User: The target is a bacterial DUF4332 domain-containing protein.

Target sequence: MSGGDQGHPREWNDLPQSFRQERIDLEKAGIRCWEALRDLDDLQLSRLVRGGRSSPRNLNRLRGIATLVCELDLAPQDAALLMHAGIASRRALADCTPEQLVRQTGRLQRSLGIARPGSVDLPMAKAWIQQARQLRN

Starting nanobody, numbered sequentially: DVQLQESGGGLVQAGGSLRLSCAASGSISGFNEVGWWRQAPGKEREFVARIDDEGDTELADSVKGRFTISIDSAENTLALQMNRLKPEDTAVYYCFADLIVDYWGQGTQVTVSS

Computed backbone of the complex, before any changes:
């Protein structure tokens, strides 16, 4: 249970294959945990792109996922779903209505051909949005 | 779940060509990335080629200049054109797509004889 080690860096286990080159470049640069990835600044991002095979778009996507993982303690898969649905920050999530969140994630899942797009339902959306708002105060 | 189905594999002489196709149950252009990996007997699965959602492609160094990857939007299929095949290209070829997780096809055998 990884949730019991708060305040310690969270290392990623698996990333989708679309990020394989970024994983290699990040690890070579000593970036191995979600917190370090969240904190990747634009200068470091530019260096990774020039010095390796990483794409700026994929590094930005990973930074968005890491932000959601770290700030909301989301599973990486849930953070990735939100980020690809266009919700890449705690503030963006906090500003959603539950209905918007269900609609946006459902649209993405349907376009991908997922037979059961109900992984984000209204109670789950409400819980995530409340968590995003609560951490701001 | 996403269904991916490969076709077009088979036996071919060295120097020959094959065209692999992958059909998807959802819009293939909606994924962050689609592509091909392969696995030879006794070896780990290795990257072959990909196309991302901006149309940018990448091929493994071992296949550059010989293989071409493309999407046919009208047919909703991903293709891998394989030219000047070598015995070293013998493998099971897997279609993949990803966004949230990796989705994999069942694989199609390509055998290149000398």

All structures here are computed rather than measured, as is every verdict on whether a change strengthens, weakens or maintains binding.

In the first round, what does L99I in the binder's CDR3 do?

Reply: L99I is predicted to boost binding, and this design becomes the incumbent. L99 rests against the target's H84, L108 and L112, while isoleucine keeps H84 and L112 and gives up L108. Elsewhere, binder I100 reaches target A80, binder N32 leaves target H84, and binder D102 loses a hydrogen bond to target Q17. Isoleucine is similarly hydrophobic but branches closer to the backbone, a shape that may suit this helical surface better.

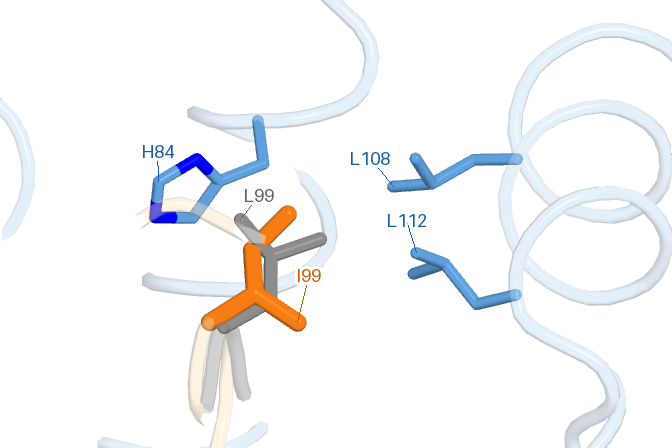
L99I is shown with target H84, L108 and L112, with the old side chain in gray, the new one in orange and target residues in blue. These views use one predicted model apiece and draw its polar contacts as dashes; the text goes by what most predictions agree on, which may be fewer bonds.

User: What about I99S at the same position?

Reply: Predicted binding is weaker, so I99 stays. Serine still touches target L112, but a backbone hydrogen bond replaces the packing against target H84, and binder N32 also gains a hydrogen bond to that histidine. These polar contacts apparently do not make up for the loss of isoleucine's nonpolar bulk.

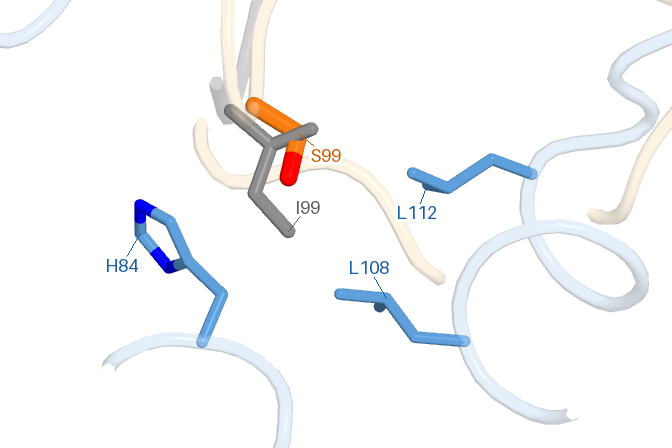
I99S is shown with target H84, L108 and L112.

User: How does R50S in CDR2 fare together with V101R in CDR3?

Reply: The pair scores far above the incumbent, and both changes carry forward. Binder R50 holds a positive charge close to target R20, and serine replaces that likely repulsion with a hydrogen bond. Binder position 101 only grazes target P16 and Q77, whether it is valine or arginine.

The binder's N-terminus also engages a target loop: D1 lies against target A115 and hydrogen-bonds to its backbone, while V2 forms a backbone-to-backbone hydrogen bond with target G113. Relief of the charge clash is a plausible explanation, but the changes arrive together, so neither can take the credit alone.

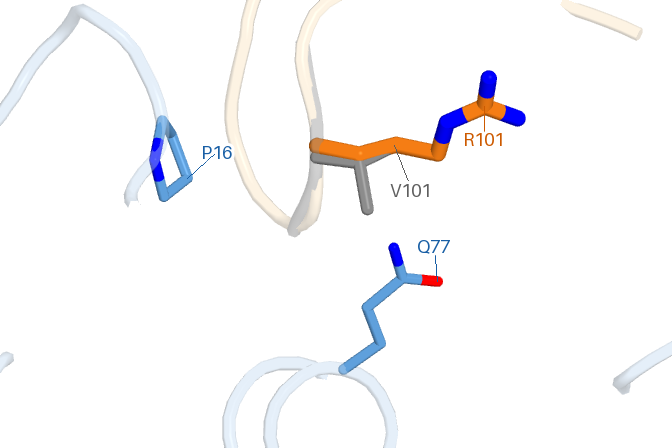
V101R is shown with target P16 and Q77.

User: What happens with G26F in CDR1 plus I99L?

Reply: Predicted binding is much weaker, and neither change is kept. Binder G26 brushes target S111, L112 and G113, whereas phenylalanine finds no lasting contact. Leucine at 99 meets target H84 and L112, as isoleucine does. Binder E58 gains a hydrogen bond to target Q21, but the N-terminal contacts with target A115 and G113 disappear. That loss may matter, though this round cannot tell which change causes it.

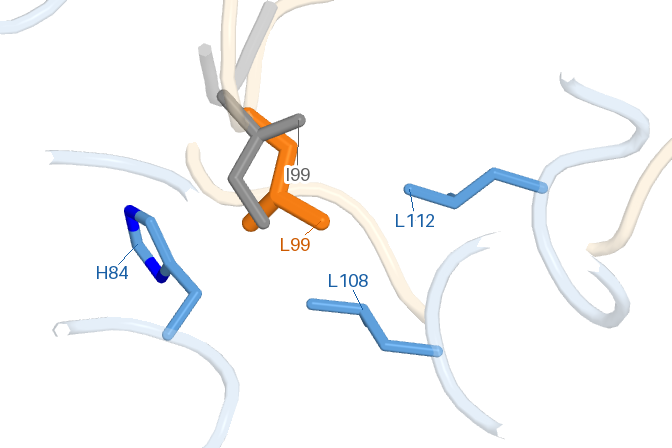
I99L is shown with target H84, L108 and L112.

User: And G30Y, also in CDR1?

Reply: The predicted effect is negative, so the incumbent stands. Glycine makes only a glancing contact with target L112, while tyrosine settles against target S111. Meanwhile, binder D1 and V2 lose their contacts with target A115 and G113. Making room for the ring may shift the neighboring N-terminus, costing more than the new contact provides.

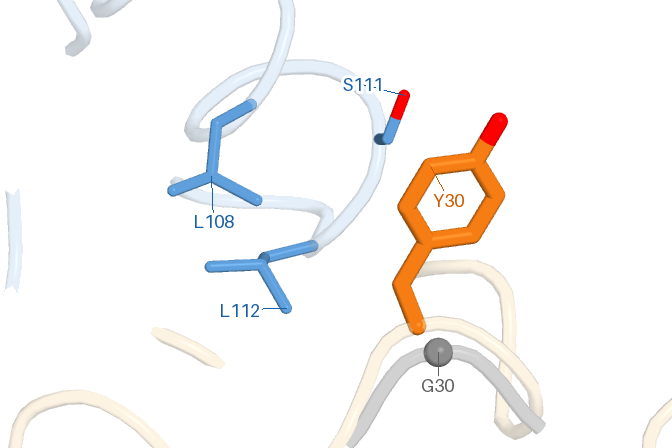
G30Y is shown with target L108, S111 and L112.

User: What comes of combining F31L in CDR1 with I99G?

Reply: This design scores far below the incumbent and is set aside. In the incumbent, binder F31 and I99 both lean on target L112, and I99 also meets target H84. The variant cannot be placed reliably on the target, so its contacts are unknown. Shrinking both side chains probably strips away hydrophobic contact, and glycine may loosen CDR3, but their separate effects are unresolved.

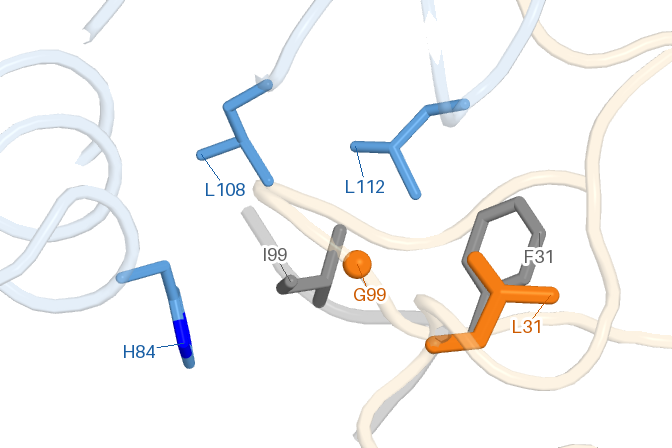
F31L and I99G are shown with target H84, L108 and L112.

User: What does I99L do by itself?

Reply: It is predicted to diminish binding sharply, so isoleucine remains. Leucine keeps target H84 and L112 and adds L108, yet binder D1 loses its hold on target A115, and binder V2 comes away from target I114. Touching more of the target locally does not guarantee a better overall fit. The result agrees with the first round and shows that I99L can produce a large drop without G26F, whose own effect remains unknown.

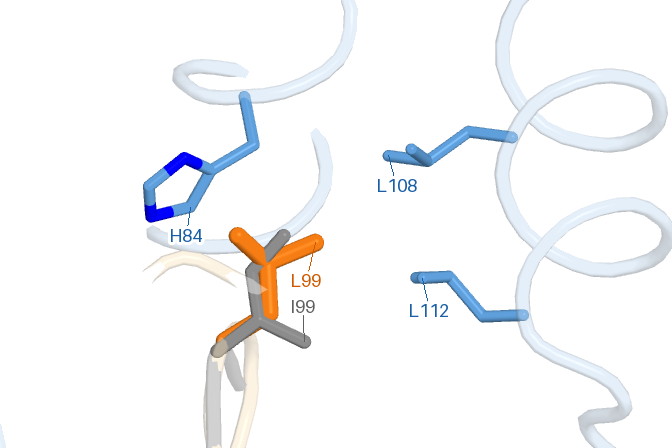
I99L is shown with target H84, L108 and L112.

User: How does E33H in CDR1 compare?

Reply: Predicted binding is far weaker, and E33 is retained. The glutamate forms a salt bridge with target R20, sits against target S18 and hydrogen-bonds to the S18 backbone. Histidine keeps only the packing, and binder N32 also loses contact with target H84. Being mostly neutral, histidine is probably a poor substitute for a carboxylate beside an arginine.

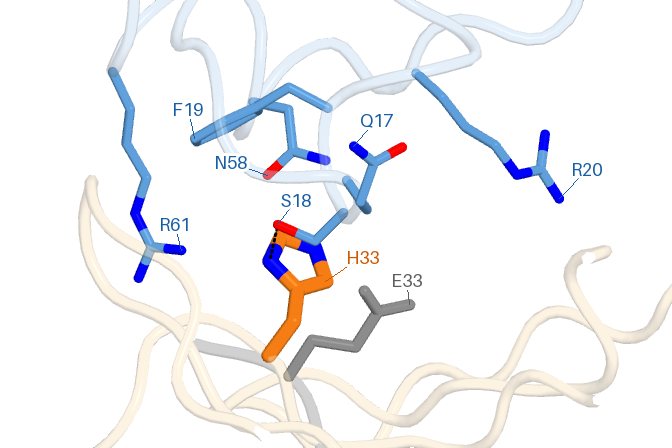
E33H is shown with target Q17, S18, F19, R20, N58 and R61.

User: What about E54D in CDR2?

Reply: Predicted binding is about the same, and the incumbent keeps E54. The shorter aspartate preserves both the packing and the salt bridge with target R57, which suggests that either acid can reach it. Binder N32 loses its hydrogen bonds to target S18 and R61 and its contact with target H84, with no evident net cost.

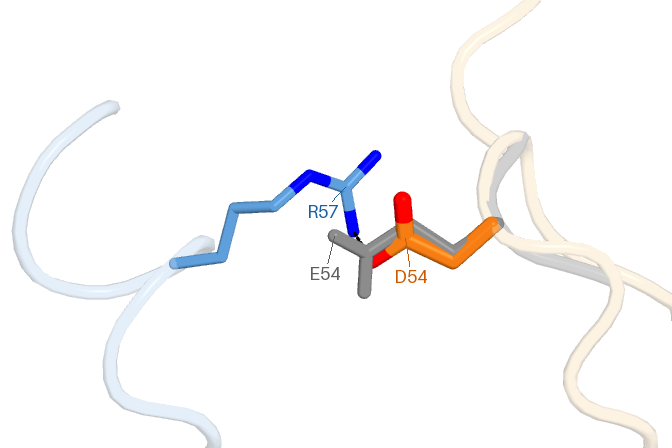
E54D is shown with target R57.

User: And D52A, in the same loop?

Reply: The predicted effect is neutral, so D52 stays. Its salt bridge with target R57 vanishes, and alanine makes no consistent contact in its place. Binder D53 and E54 also pair with R57, which may make this particular charge dispensable.

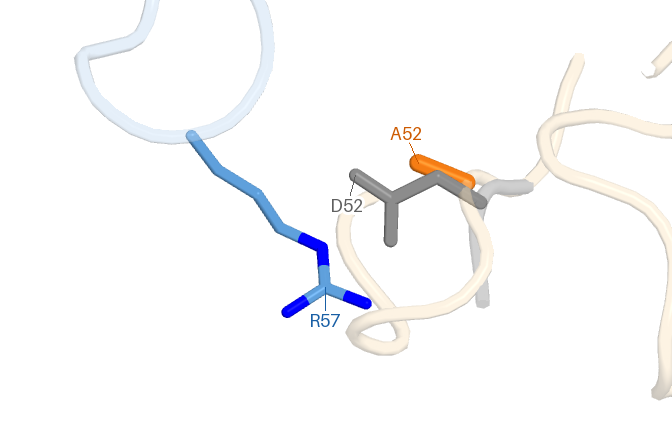
D52A is shown with target R57.

User: What is the outcome for E33Y?

Reply: E33Y scores far below the incumbent and is dropped. Tyrosine still lies against target S18, but lacks glutamate's hydrogen bond to that residue's backbone and its salt bridge with target R20. Binder D98 gains a hydrogen bond to the backbone of target Q17, which does not rescue the design. Histidine and tyrosine both preserve packing and both fare badly, pointing to the carboxylate as the important feature.

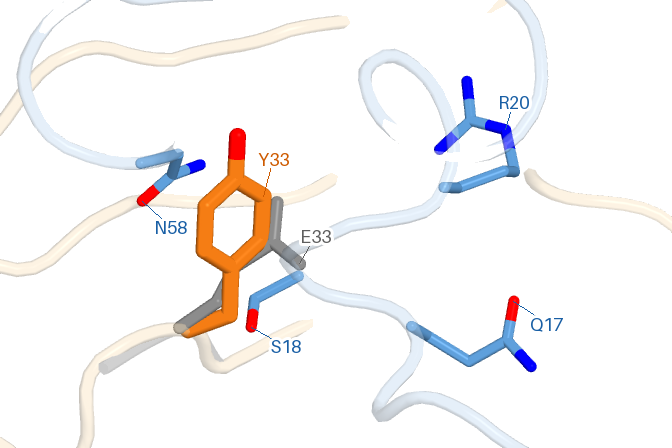
E33Y is shown with target Q17, S18, R20 and N58.

User: How do S29L in CDR1 and R101P in CDR3 do as a pair?

Reply: Their predicted effect is strongly negative, and the incumbent is unchanged. Neither serine nor leucine at binder position 29 has a stable target contact. Binder R101 skims target P16 and Q77, and proline skims only Q77.

Further off, binder G30 and N32 gain hydrogen bonds to target H84, as does binder W37 to target Q17. However, binder D1 lets go of target A115, and N32 loses its hydrogen bond to target S18. Proline might distort CDR3 by restricting its backbone, but the contacts at the changed positions do not explain the drop, and either change could be responsible.

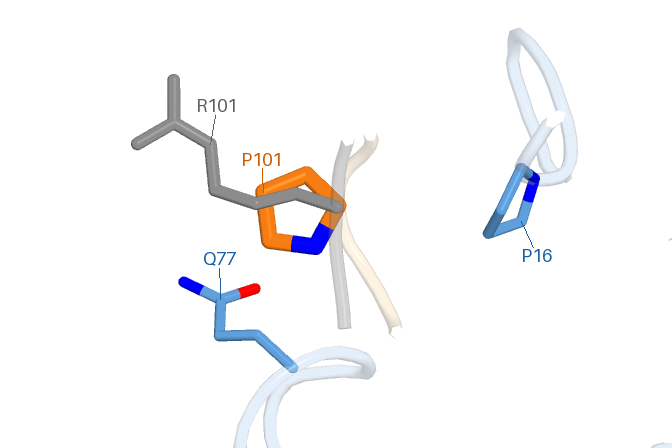
R101P is shown with target P16 and Q77.

User: What does I100S in CDR3 do?

Reply: It is predicted to diminish binding greatly, so I100 is kept. Isoleucine spans target Q77, A80 and L81 on a helix and I114 in a loop, while serine reaches only A80 and L81. The binder's N-terminal contacts with target A115 and G113 go as well. A sizeable hydrophobic side chain seems necessary to fill the space between that helix and loop.

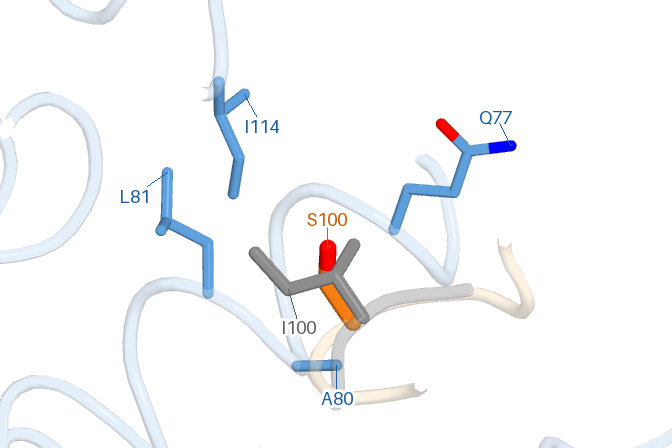
I100S is shown with target Q77, A80, L81 and I114.

User: And D98S, nearby in CDR3?

Reply: Predicted binding is stronger, making this the new incumbent. Aspartate rests against target P16 and S18 and hydrogen-bonds to both the side chain and backbone of S18. Serine keeps those bonds, trades the P16 contact for target Q17, and adds a hydrogen bond to the Q17 backbone. A small hydroxyl group that can both donate and accept hydrogen bonds may fit this loop better, and it is generally easier to bury than a charge.

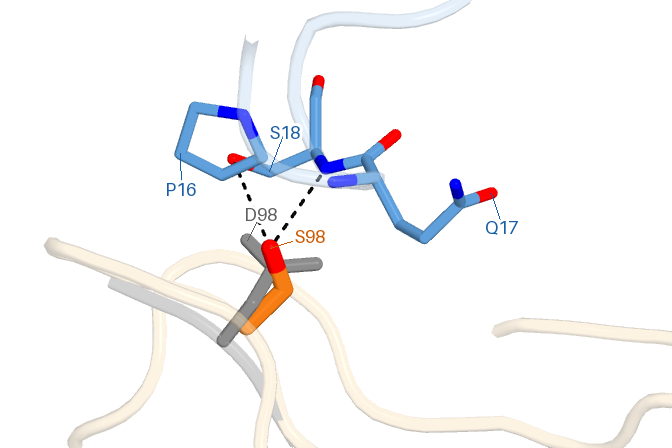
D98S is shown with target P16, Q17 and S18.

User: How does G30A in CDR1 fare?

Reply: It scores about level with the incumbent, which keeps G30. Alanine exchanges glycine's faint touch on target L112 for contact with target S111. Binder D1 loses its hydrogen bond to the backbone of target A115, and binder V2 loses its bond and packing with target G113. A methyl group seems better tolerated here than tyrosine's ring. The result also cautions against blaming earlier drops on lost N-terminal contacts alone.

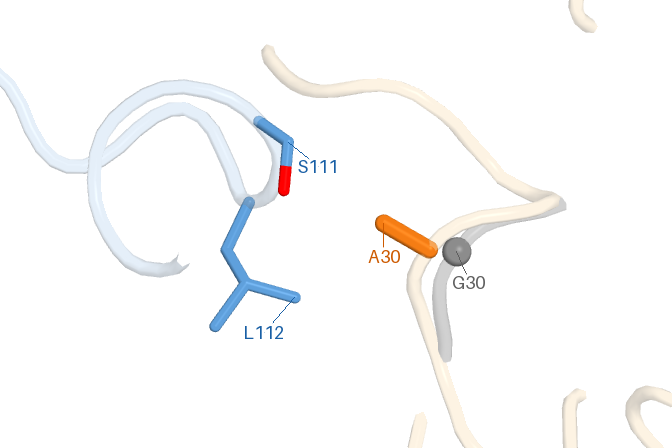
G30A is shown with target S111 and L112.

User: Which design is best overall, and what does this target want from a binder?

Reply: The best design carries R50S, D98S, L99I and V101R. Its predicted binding is far stronger than that of the starting nanobody, and its interface is modelled with confidence.

Final sequence: DVQLQESGGGLVQAGGSLRLSCAASGSISGFNEVGWWRQAPGKEREFVASIDDEGDTELADSVKGRFTISIDSAENTLALQMNRLKPEDTAVYYCFASIIRDYWGQGTQVTVSS

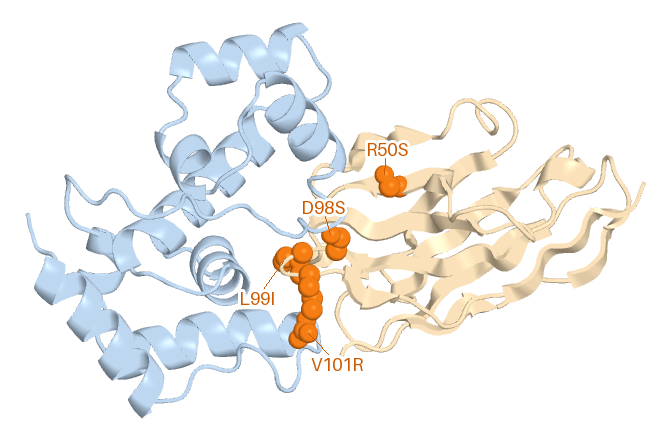
The final complex is shown with the target in pale blue, the binder in pale orange and the side chains that differ from the start as orange spheres.

On the target's helical patch, the predictions favor hydrophobic side chains of a particular shape. Binder I99 covers target H84 and L112, where it outperforms both leucine and serine. Binder I100 covers target Q77, A80 and L81, and binder F31 also meets L112, although its contribution is never isolated.

Along the target's P16 to S18 loop, they favor a small hydrogen-bonding serine at binder position 98, with binder W37, F96 and D102 gathered around target Q17. Target R20 is best met by acidic or small polar partners: binder E33 and E58 form salt bridges with it, and S50, tested only alongside R101, supplies a hydrogen bond. Binder D53 and E54 pair with target R57, and D53 also with target R61. This region appears more forgiving, tolerating either D52A or E54D.

The predictions argue against swapping the binder's E33 for a ring, shrinking I99 or I100 to serine, returning to leucine at 99, or placing a bulky residue at 30. More tentatively, since the evidence comes from paired changes, they also disfavor proline at 101 and a positive charge at 50 facing target R20.